Target, a bacterial plasmid stabilization system protein: MKPLAWRPQARIDRQKEVRHYRDHAGPSVAQRLVDASWKALEQVRRDPAIGSPRIGELIEIPGLRSWRVAAFPLIWFYFERADCIDVVRLLGERQDILSIFGEEGGVT

Starting antibody Fv, numbered sequentially along each chain: VH: QITLKESGPTLVKPTQTLTLTCTVSGFSPTSYGDHWIRQPPGKALEWLGVIESSGYKGYNAAFMSRLTITKDNSKNQVVLTMNNMDPVDTATYYCARNDEGDPGDVYWGQGTLVTVSS VL: DIQMTQSPSSLSASVGDRVTITCKASQDIRMELAWYQQKPGKAPKLLIYDATARATGVPDRFSGSGYGTDFTFTISSLQPEDIATYFCQQDDILTSTFGQGTKLEIK

A model of the two together, with the target as the first chain:
């Protein structure tokens, strides 16, 4: 299995979501998010092609794939690289994903 | 450029309440956590708790019944209050600030030794 | 309730030696592990976060590896200023646990 390569913003995204659920739903729910977020990335490591290319095609970022965190309205965005899984972002389903990726520029 | 300094009593009697103040100066990140950690002589570090810039407070379950962390934003101070001190609580007490946006940036105070004895 | 076990508890090595310290977690912590250096009478200093990433200003001779439960910290060429106790830390937003430390002495 290919190793994970974390972009700084992807780490920040996950930390913000874990803090959000900790603060609004309690530490038990936050722990379930921690576990589910890792399980989703392990699924991607096992089979990188499981993530949908649909959002990447819509926002014109070739190769970008998305994979949902089970039981939470959160989506991992990543690239499969030759030597790693390039973990780009963790975003909410309700976030303006096109605007977010447009503002960041240079996502490849 | 961030500097943290712990201050307070160095000697406390058993059953008394310890109050330590961490004064933070210099540039600060927008999102951060202020932690209290202690180290008994010759032993491992023990995380006590955190107060985040958001106001969230988290405590180590082993200490939460007698531990309170508060902050005074007007003085850039974080205060540890620990009730019912016992000789086993003798340790060097540290405050530390982590940058929530950059996990490679953690800043520690120099620590202050607190002895609990009669 | 995660426990961190370091080995060895102490070691002596010569300047220029490669030094290796291990840390074992009682359960899978993925990559959520940090390494700290603590020199006598000083506060701890972060060297490695996320198992492998060097903190700002940390020399290249310090490195970390591992994933899951078994982690390794390496000093590729020991320097005189590296006399310290080294700690691993399991660290996530919800919990934090330190290893008992490894005291490094230089011959």
């Amino acid at each position: 299995m290919k190793p994970l390569a974390w972009r700084p913003q992807a780490r920040i995204d996950r930390q913000k979501e874990v803090r959000h659920y900790r603060d609004h739903a309690g530490p038990s729910v936050a722990q379930r998010l921690v576990d589910a977020s890792w399980k989703a990335l392990e699924q991607v490591r096992r089979d990188p092609a499981i993530g949908s290319p649909r959002i990447g095609e819509l926002i014109e970022i070739p190769g970008l794939r998305s994979w949902r965190v089970a039981a939470f309205p959160l989506i991992w965005f990543y690239f499969e690289r030759a030597d790693c899984i390039d973990v780009v972002r963790l975003l909410g389903e309700r976030q303006d994903i096109l605007s977010i990726f447009g503002e960041e520029g240079g996502v490849t | 450029q961030i500097t943290l300094k712990e201050s307070g009593p160095t000697l406390v009697k058993p059953t008394q309440t310890l109050t330590l103040t961490c004064t933070v100066s210099g540039f600060s990140p927008t999102s951060y956590g202020d932690h209290w950690i202690r180290q008994p002589p010759g032993k491992a570090l023990e995380w006590l708790g955190v107060i985040e810039s958001s106001g969230y407070k988290g405590y180590n379950a082993a200490f939460m019944s007698r531990l309170t962390i508060t902050k005074d934003n007007s003085k850039n101070q974080v205060v540890l209050t620990m009730n019912n001190m016992d000789p086993v609580d003798t340790a060097t007490y540290y405050c530390a600030r982590n940058d929530e946006g950059d996990p490679g940036d953690v800043y520690w105070g120099q620590g202050t030794l607190v002895t609990v004895s009669s | 309730d995660i426990q961190m076990t370091q080995s060895p508890s102490s070691l002596s090595a010569s300047v220029g030696d490669r030094v290796t310290i291990t840390c074992k977690a009682s359960q899978d912590i993925r990559m959520e592990l940090a390494w700290y250096q603590q020199k006598p009478g000083k506060a701890p200093k972060l060297l490695i976060y996320d198992a492998t990433a060097r903190a700002t200003g940390v020399p290249d001779r310090f490195s970390g590896s591992g994933y899951g439960t078994d982690f390794t910290f390496t000093i590729s060429s020991l320097q005189p200023e590296d006399i310290a106790t080294y700690f691993c830390q399991q660290d996530d937003i919800l919990t934090s646990t330190f290893g008992q430390g490894t005291k490094l002495e230089i011959k």

Every structure and outcome here is a computed prediction, and none has been measured.

## Candidate 1

What happens on changing heavy-chain tyrosine 56 to phenylalanine, light-chain arginine 30 to serine and light-chain aspartate 50 to asparagine?

Prediction: A large predicted loss against the starting design, which remains the parent, the best design so far. In the parent, these residues touch target Arg22, Trp38 and Arg11 respectively, the last with a salt bridge. The candidate cannot be placed reliably. Losing that charge pair and the cover over Trp38 may matter, but no mutation can be singled out.

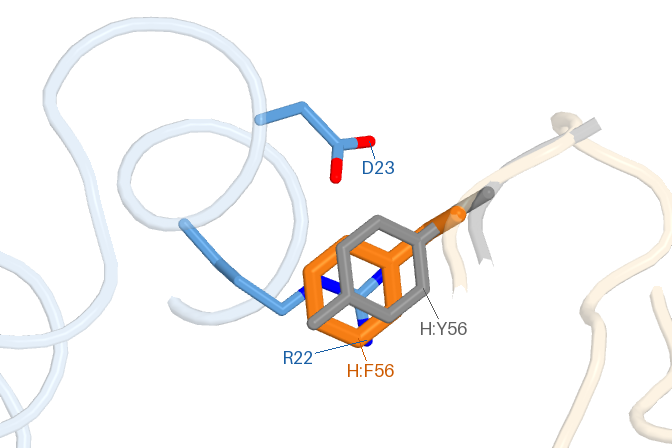
Heavy-chain tyrosine 56 to phenylalanine, overlaid on the parent's pose, with the old side chain gray, the new one orange, and target Arg22 and Asp23 blue. Throughout, dashed lines are the polar contacts of just the one model drawn; only those that persist from model to model count as bonds in the text.

## Candidate 2

What comes of mutating heavy-chain glutamate 100 to tyrosine?

Prediction: The calculation favors it, and it becomes the parent. This CDR-H3 residue gives up a salt bridge with target Arg19 but still rests against it, as an aromatic ring readily can. Heavy-chain Pro103 also reaches target Ile12, and light-chain Tyr49 meets target Arg11, so wider packing may outweigh the lost bridge.

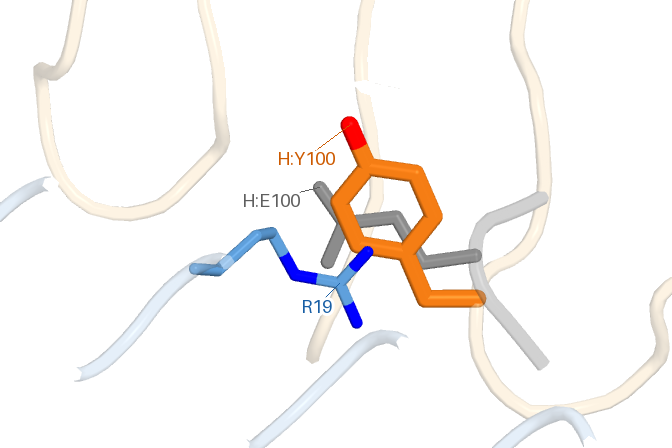
Heavy-chain glutamate 100 to tyrosine, beside target Arg19.

## Candidate 3

How does heavy-chain tyrosine 100 to tryptophan compare?

Prediction: It is about level by the score, so tyrosine stays. Either ring lies against target Arg19. Light-chain Arg30 gains a salt bridge with target Glu42 while the recently added packing at target Ile12 and Arg11 disappears, and these shifts may cancel.

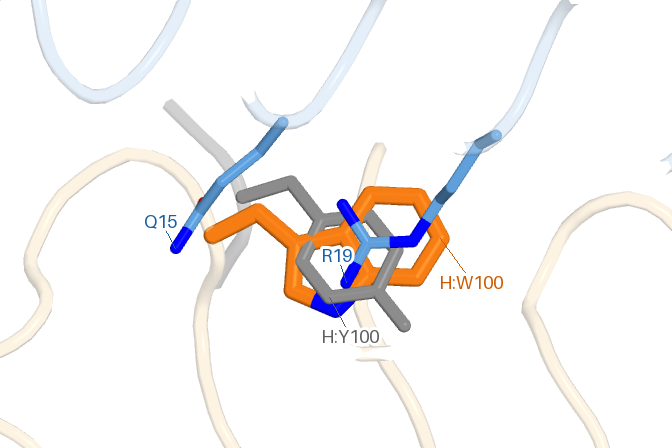
Heavy-chain tyrosine 100 to tryptophan, with target Gln15 and Arg19.

## Candidate 4

What does light-chain methionine 31 to arginine do?

Prediction: The result is a predicted loss, and the parent stands. In CDR-L1, methionine nestles against target Leu4, Trp6 and Trp38. Arginine keeps only Trp38 of these, and its new salt bridge with target Glu42 puts it near the like charge of target Arg45. This hydrophobic patch seems better served by an uncharged side chain.

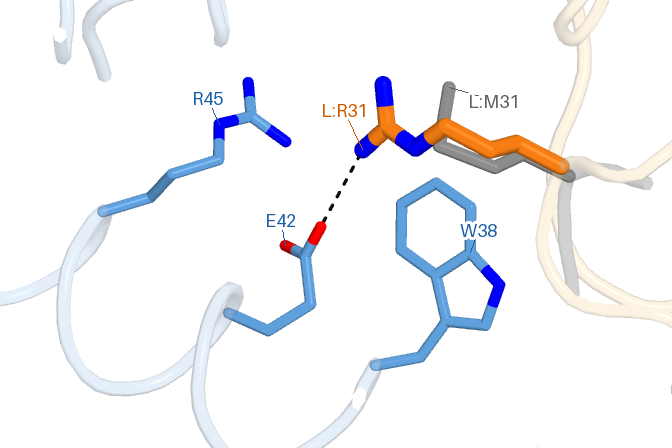
Light-chain methionine 31 to arginine near target Trp38, Glu42 and Arg45, with the parent overlaid on the new pose.

## Candidate 5

What about heavy-chain serine 54 to tyrosine, light-chain isoleucine 93 to proline and light-chain leucine 94 to arginine?

Prediction: The set is strongly disfavored by the calculation and is dropped. In the parent, heavy-chain Ser54 only grazes target Asp23, whereas light-chain Ile93 lies along target Gln15, Val18 and Arg19, and light-chain Leu94 meets target Arg22 and Gln31. No dependable pose emerges for the candidate. Plausibly, proline distorts CDR-L3 and the added arginine repels target Arg22.

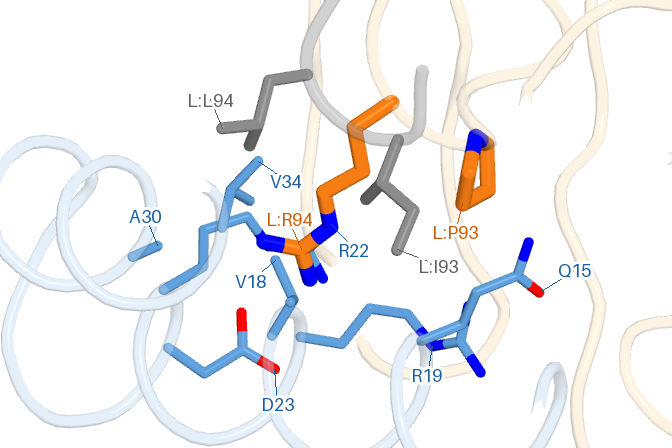
Light-chain leucine 94 to arginine and isoleucine 93 to proline, overlaid on the parent's pose, with target Gln15, Val18, Arg19, Arg22, Asp23, Ala30 and Val34.

## Candidate 6

How does light-chain threonine 95 to serine fare?

Prediction: The calculation is essentially indifferent, and threonine remains. Neither residue at this CDR-L3 position keeps a lasting contact with the target, which probably explains why removing a methyl group matters little.

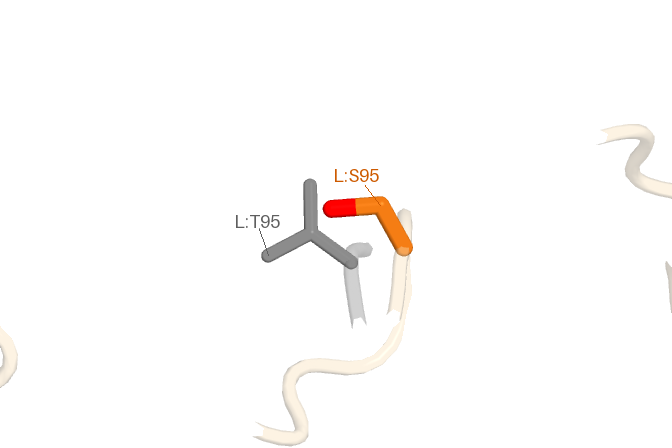
Light-chain threonine 95 to serine, with no target residue near enough to draw.

## Candidate 7

What follows from heavy-chain glycine 101 to aspartate?

Prediction: There is no clear predicted gain or loss, so glycine stays. Both residues merely brush target Ile12 from CDR-H3, and the added carboxylate finds no partner on the target.

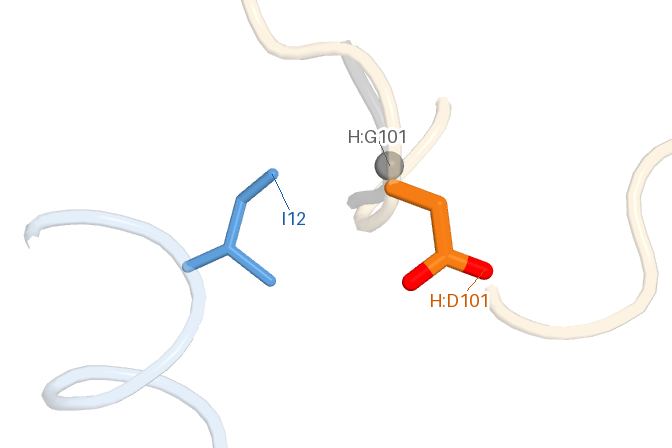
Heavy-chain glycine 101 to aspartate, beside target Ile12.

## Candidate 8

What if heavy-chain tyrosine 56 to leucine accompanies heavy-chain glycine 101 to proline?

Prediction: The pair is far inferior by the score, and neither is kept. Tyrosine in CDR-H2 leans on target Arg22, while leucine only skims target Arg19 and Asp23. Proline does settle against target Ile12, but heavy-chain Glu52 loses its salt bridge with target Arg22, and heavy-chain Tyr100 leaves target Arg19. A looser hold on these arginines may explain the result, though either mutation could be responsible.

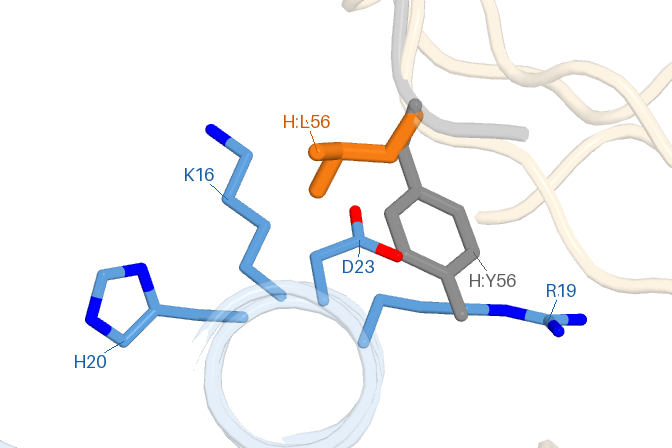
Heavy-chain tyrosine 56 to leucine near target Lys16, Arg19, His20 and Asp23, with the parent overlaid on the new pose.

## Candidate 9

How do heavy-chain serine 54 to lysine, glycine 58 to tyrosine and tyrosine 100 to arginine fare together?

Prediction: They bring a predicted gain, and all three pass into the new parent. Heavy-chain Tyr58 lies against target Arg19 and Arg22, where glycine had no stable contact. Heavy-chain Arg100 trades tyrosine's contact with target Arg19 for packing and a backbone hydrogen bond with target Gln15. Heavy-chain Lys54 has no regular target partner. The new contacts are the likeliest contributors, but this candidate cannot separate them.

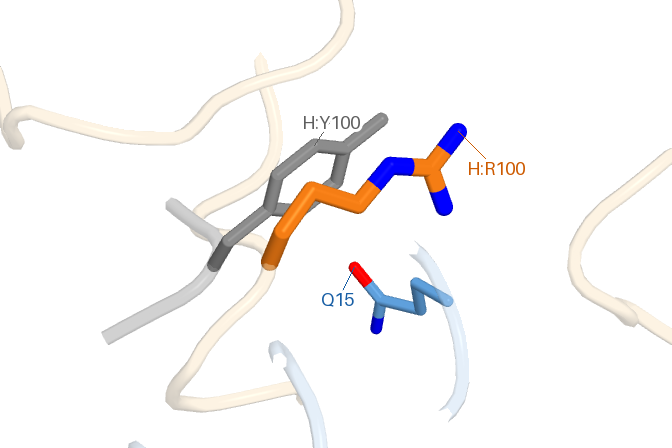
Heavy-chain tyrosine 100 to arginine beside target Gln15, with the parent overlaid on the new pose.

## Candidate 10

What results from heavy-chain tyrosine 56 to aspartate with light-chain aspartate 50 to glutamate?

Prediction: The calculation heavily disfavors the pair, leaving the parent in place. Heavy-chain Tyr56 rests against target Arg19 and Asp23, while aspartate loses that packing and sets a negative charge near Asp23. In CDR-L2, the longer glutamate preserves the salt bridge with target Arg11. Contacts alone cannot assign the loss to either mutation.

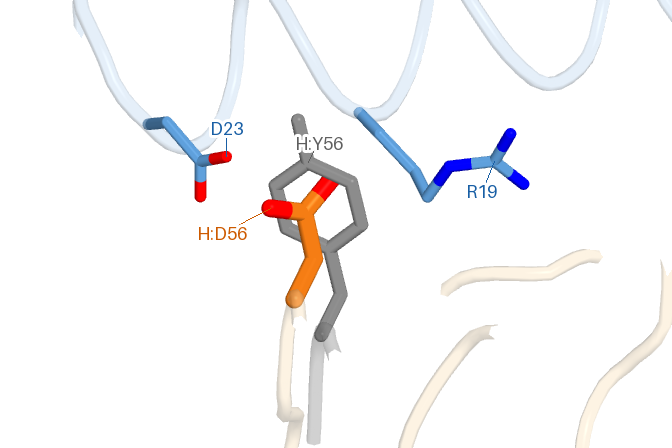
Heavy-chain tyrosine 56 to aspartate, with target Arg19 and Asp23.

## Candidate 11

What does heavy-chain tyrosine 56 to aspartate do alone?

Prediction: It roughly ties with the parent by the score and is not adopted. Aspartate still sits near target Asp23, but now keeps contact with target Arg19 and forms a salt bridge there, perhaps offsetting the repulsion. The previous loss therefore seems to depend on light-chain Glu50, alone or in combination, even though its own salt bridge survived.

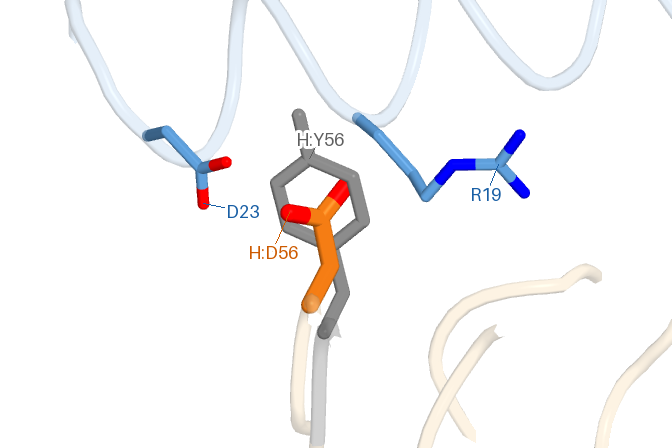
Heavy-chain tyrosine 56 to aspartate as a single mutation, with target Arg19 and Asp23.

## Candidate 12

What is the effect of heavy-chain tyrosine 56 to threonine, glycine 101 to tyrosine and proline 103 to serine?

Prediction: The predicted loss is large, and the parent is retained. There, heavy-chain Tyr56 meets target Arg19 and Asp23, heavy-chain Gly101 skirts target Pro8, Arg11 and Ile12, and heavy-chain Pro103 presses against target Arg11. The candidate has no trustworthy pose, so crowding at position 101 or a floppier CDR-H3 without proline can only be suspected.

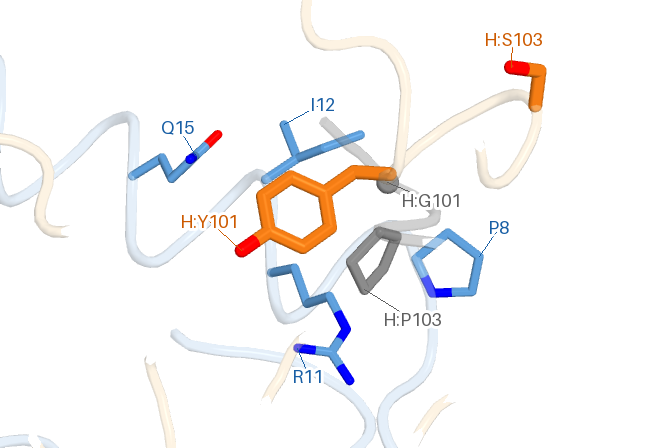
Heavy-chain glycine 101 to tyrosine and proline 103 to serine, with target Pro8, Arg11, Ile12 and Gln15.

## Candidate 13

Where does light-chain arginine 30 to lysine rank?

Prediction: It is inferior by the score, so arginine stays. Arginine covers target Trp38 and forms a salt bridge with target Asp35. Lysine touches target Trp38 and Glu42 but loses the bridge, suggesting that engaging Asp35 matters more than simply carrying a positive charge.

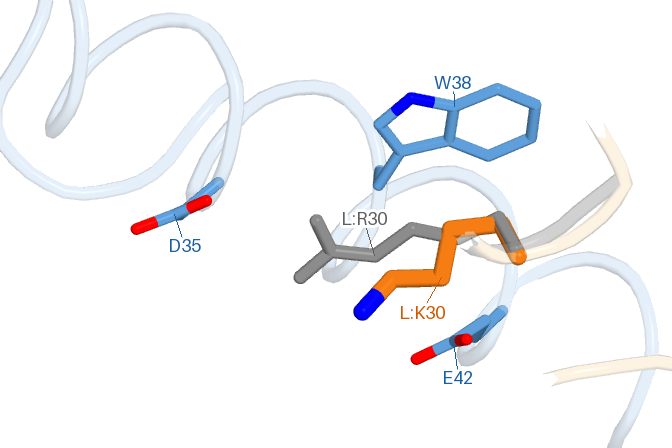
Light-chain arginine 30 to lysine, with target Asp35, Trp38 and Glu42.

## Candidate 14

What happens with heavy-chain serine 31 to lysine and light-chain arginine 30 to tyrosine?

Prediction: This pair is superior by the score, and both are carried forward. Light-chain Tyr30 still covers target Trp38 and replaces the salt bridge to target Asp35 with a hydrogen bond and packing. Heavy-chain Lys31, in CDR-H1, touches target Ile12 as serine did. Heavy-chain Tyr56 also gains hydrogen bonds to target Arg22 and Asp23. The new ring and hydroxyl offer a plausible explanation, but neither mutation is tested alone.

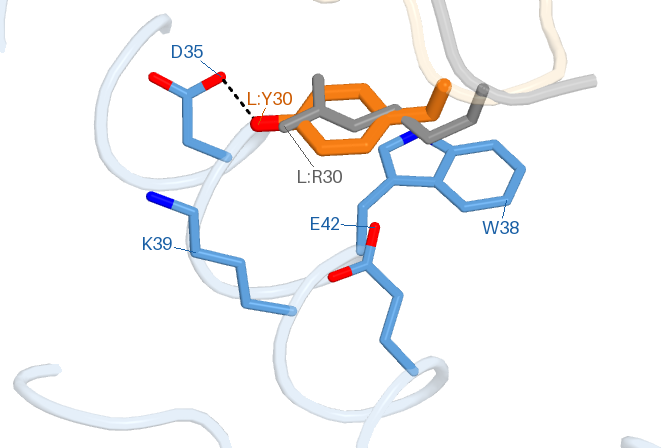
Light-chain arginine 30 to tyrosine, with target Asp35, Trp38, Lys39 and Glu42.

## Candidate 15

How does light-chain aspartate 92 to isoleucine turn out?

Prediction: It is neither clearly favored nor disfavored by the calculation, and aspartate remains. Isoleucine reaches target Val34 from a previously unengaged CDR-L3 position, and other light-chain contacts form at target Gln31 and Val34. Meanwhile heavy-chain Tyr56 loses its hydrogen bonds to target Arg22 and Asp23, possibly balancing the additions.

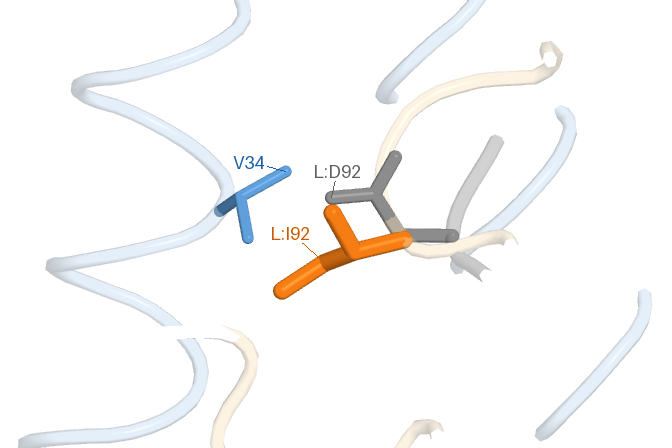
Light-chain aspartate 92 to isoleucine, beside target Val34.

## Candidate 16

What comes of changing heavy-chain tyrosine 58 to glycine?

Prediction: The reversion gives a predicted loss, so tyrosine is kept. Its contact with target Arg22 vanishes, and hydrogen bonds from heavy-chain Tyr56 to target Asp23 and from heavy-chain Arg100 to target Gln15 go too. This single mutation shows that the ring contributes in this parent, perhaps partly by steadying other contacts.

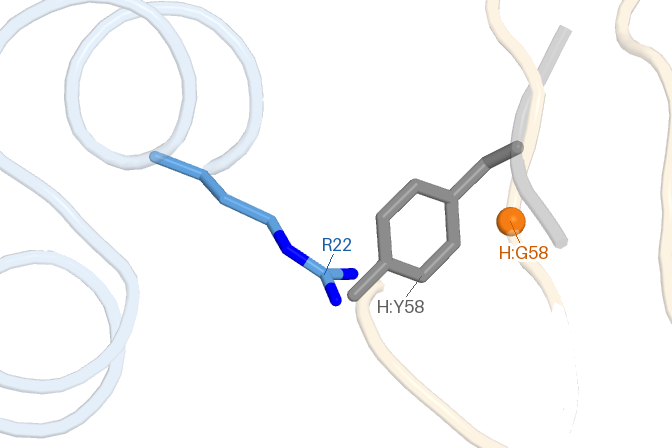
Heavy-chain tyrosine 58 to glycine, beside target Arg22.

## The resulting design

The best design overall is candidate 14: VH: QITLKESGPTLVKPTQTLTLTCTVSGFSPTKYGDHWIRQPPGKALEWLGVIESKGYKYYNAAFMSRLTITKDNSKNQVVLTMNNMDPVDTATYYCARNDRGDPGDVYWGQGTLVTVSS VL: DIQMTQSPSSLSASVGDRVTITCKASQDIYMELAWYQQKPGKAPKLLIYDATARATGVPDRFSGSGYGTDFTFTISSLQPEDIATYFCQQDDILTSTFGQGTKLEIK

It is far superior to the start by the score, and its interface is predicted with confidence. It carries heavy-chain serine 31 to lysine, serine 54 to lysine, glycine 58 to tyrosine and glutamate 100 to arginine, plus light-chain arginine 30 to tyrosine.

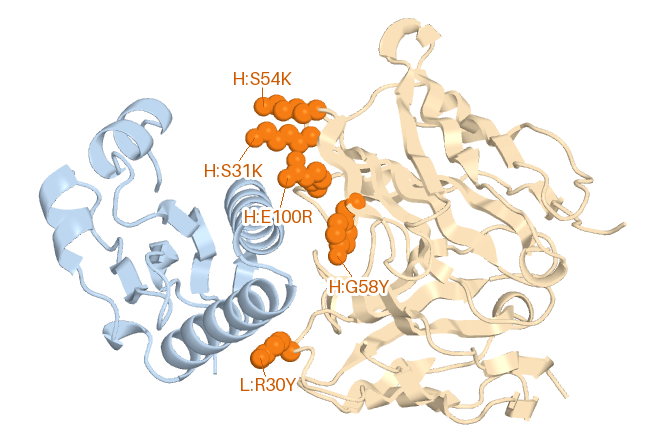
The whole final complex, with the target pale blue, the binder pale orange and side chains that differ from the start as orange spheres.

## What does this target want from a binder?

The predictions favor acidic and aromatic partners for the arginines on the target's helical face. Heavy-chain Glu52 pairs with target Arg19, and light-chain Glu32 and Asp50 pair with target Arg14 and Arg11. Heavy-chain Tyr58 lies against target Arg22, while heavy-chain position 56 accepts tyrosine or aspartate. At heavy-chain position 100, tyrosine is preferred to glutamate, tryptophan does about as well as tyrosine, and the best design uses arginine to hydrogen bond with target Gln15.

They also favor nonpolar cover from the light chain: Met31 on target Trp38, and Ile93 and Leu94 around target Val18. Light-chain position 30 does best with a side chain that both covers target Trp38 and bonds to target Asp35.

The calculations argue against light-chain Arg31, light-chain Lys30 and heavy-chain Gly58. The largest predicted losses come from combinations that alter light-chain Asp50, replace light-chain Ile93 and Leu94, or change heavy-chain Tyr56 together with CDR-H3, although each mutation's share remains uncertain.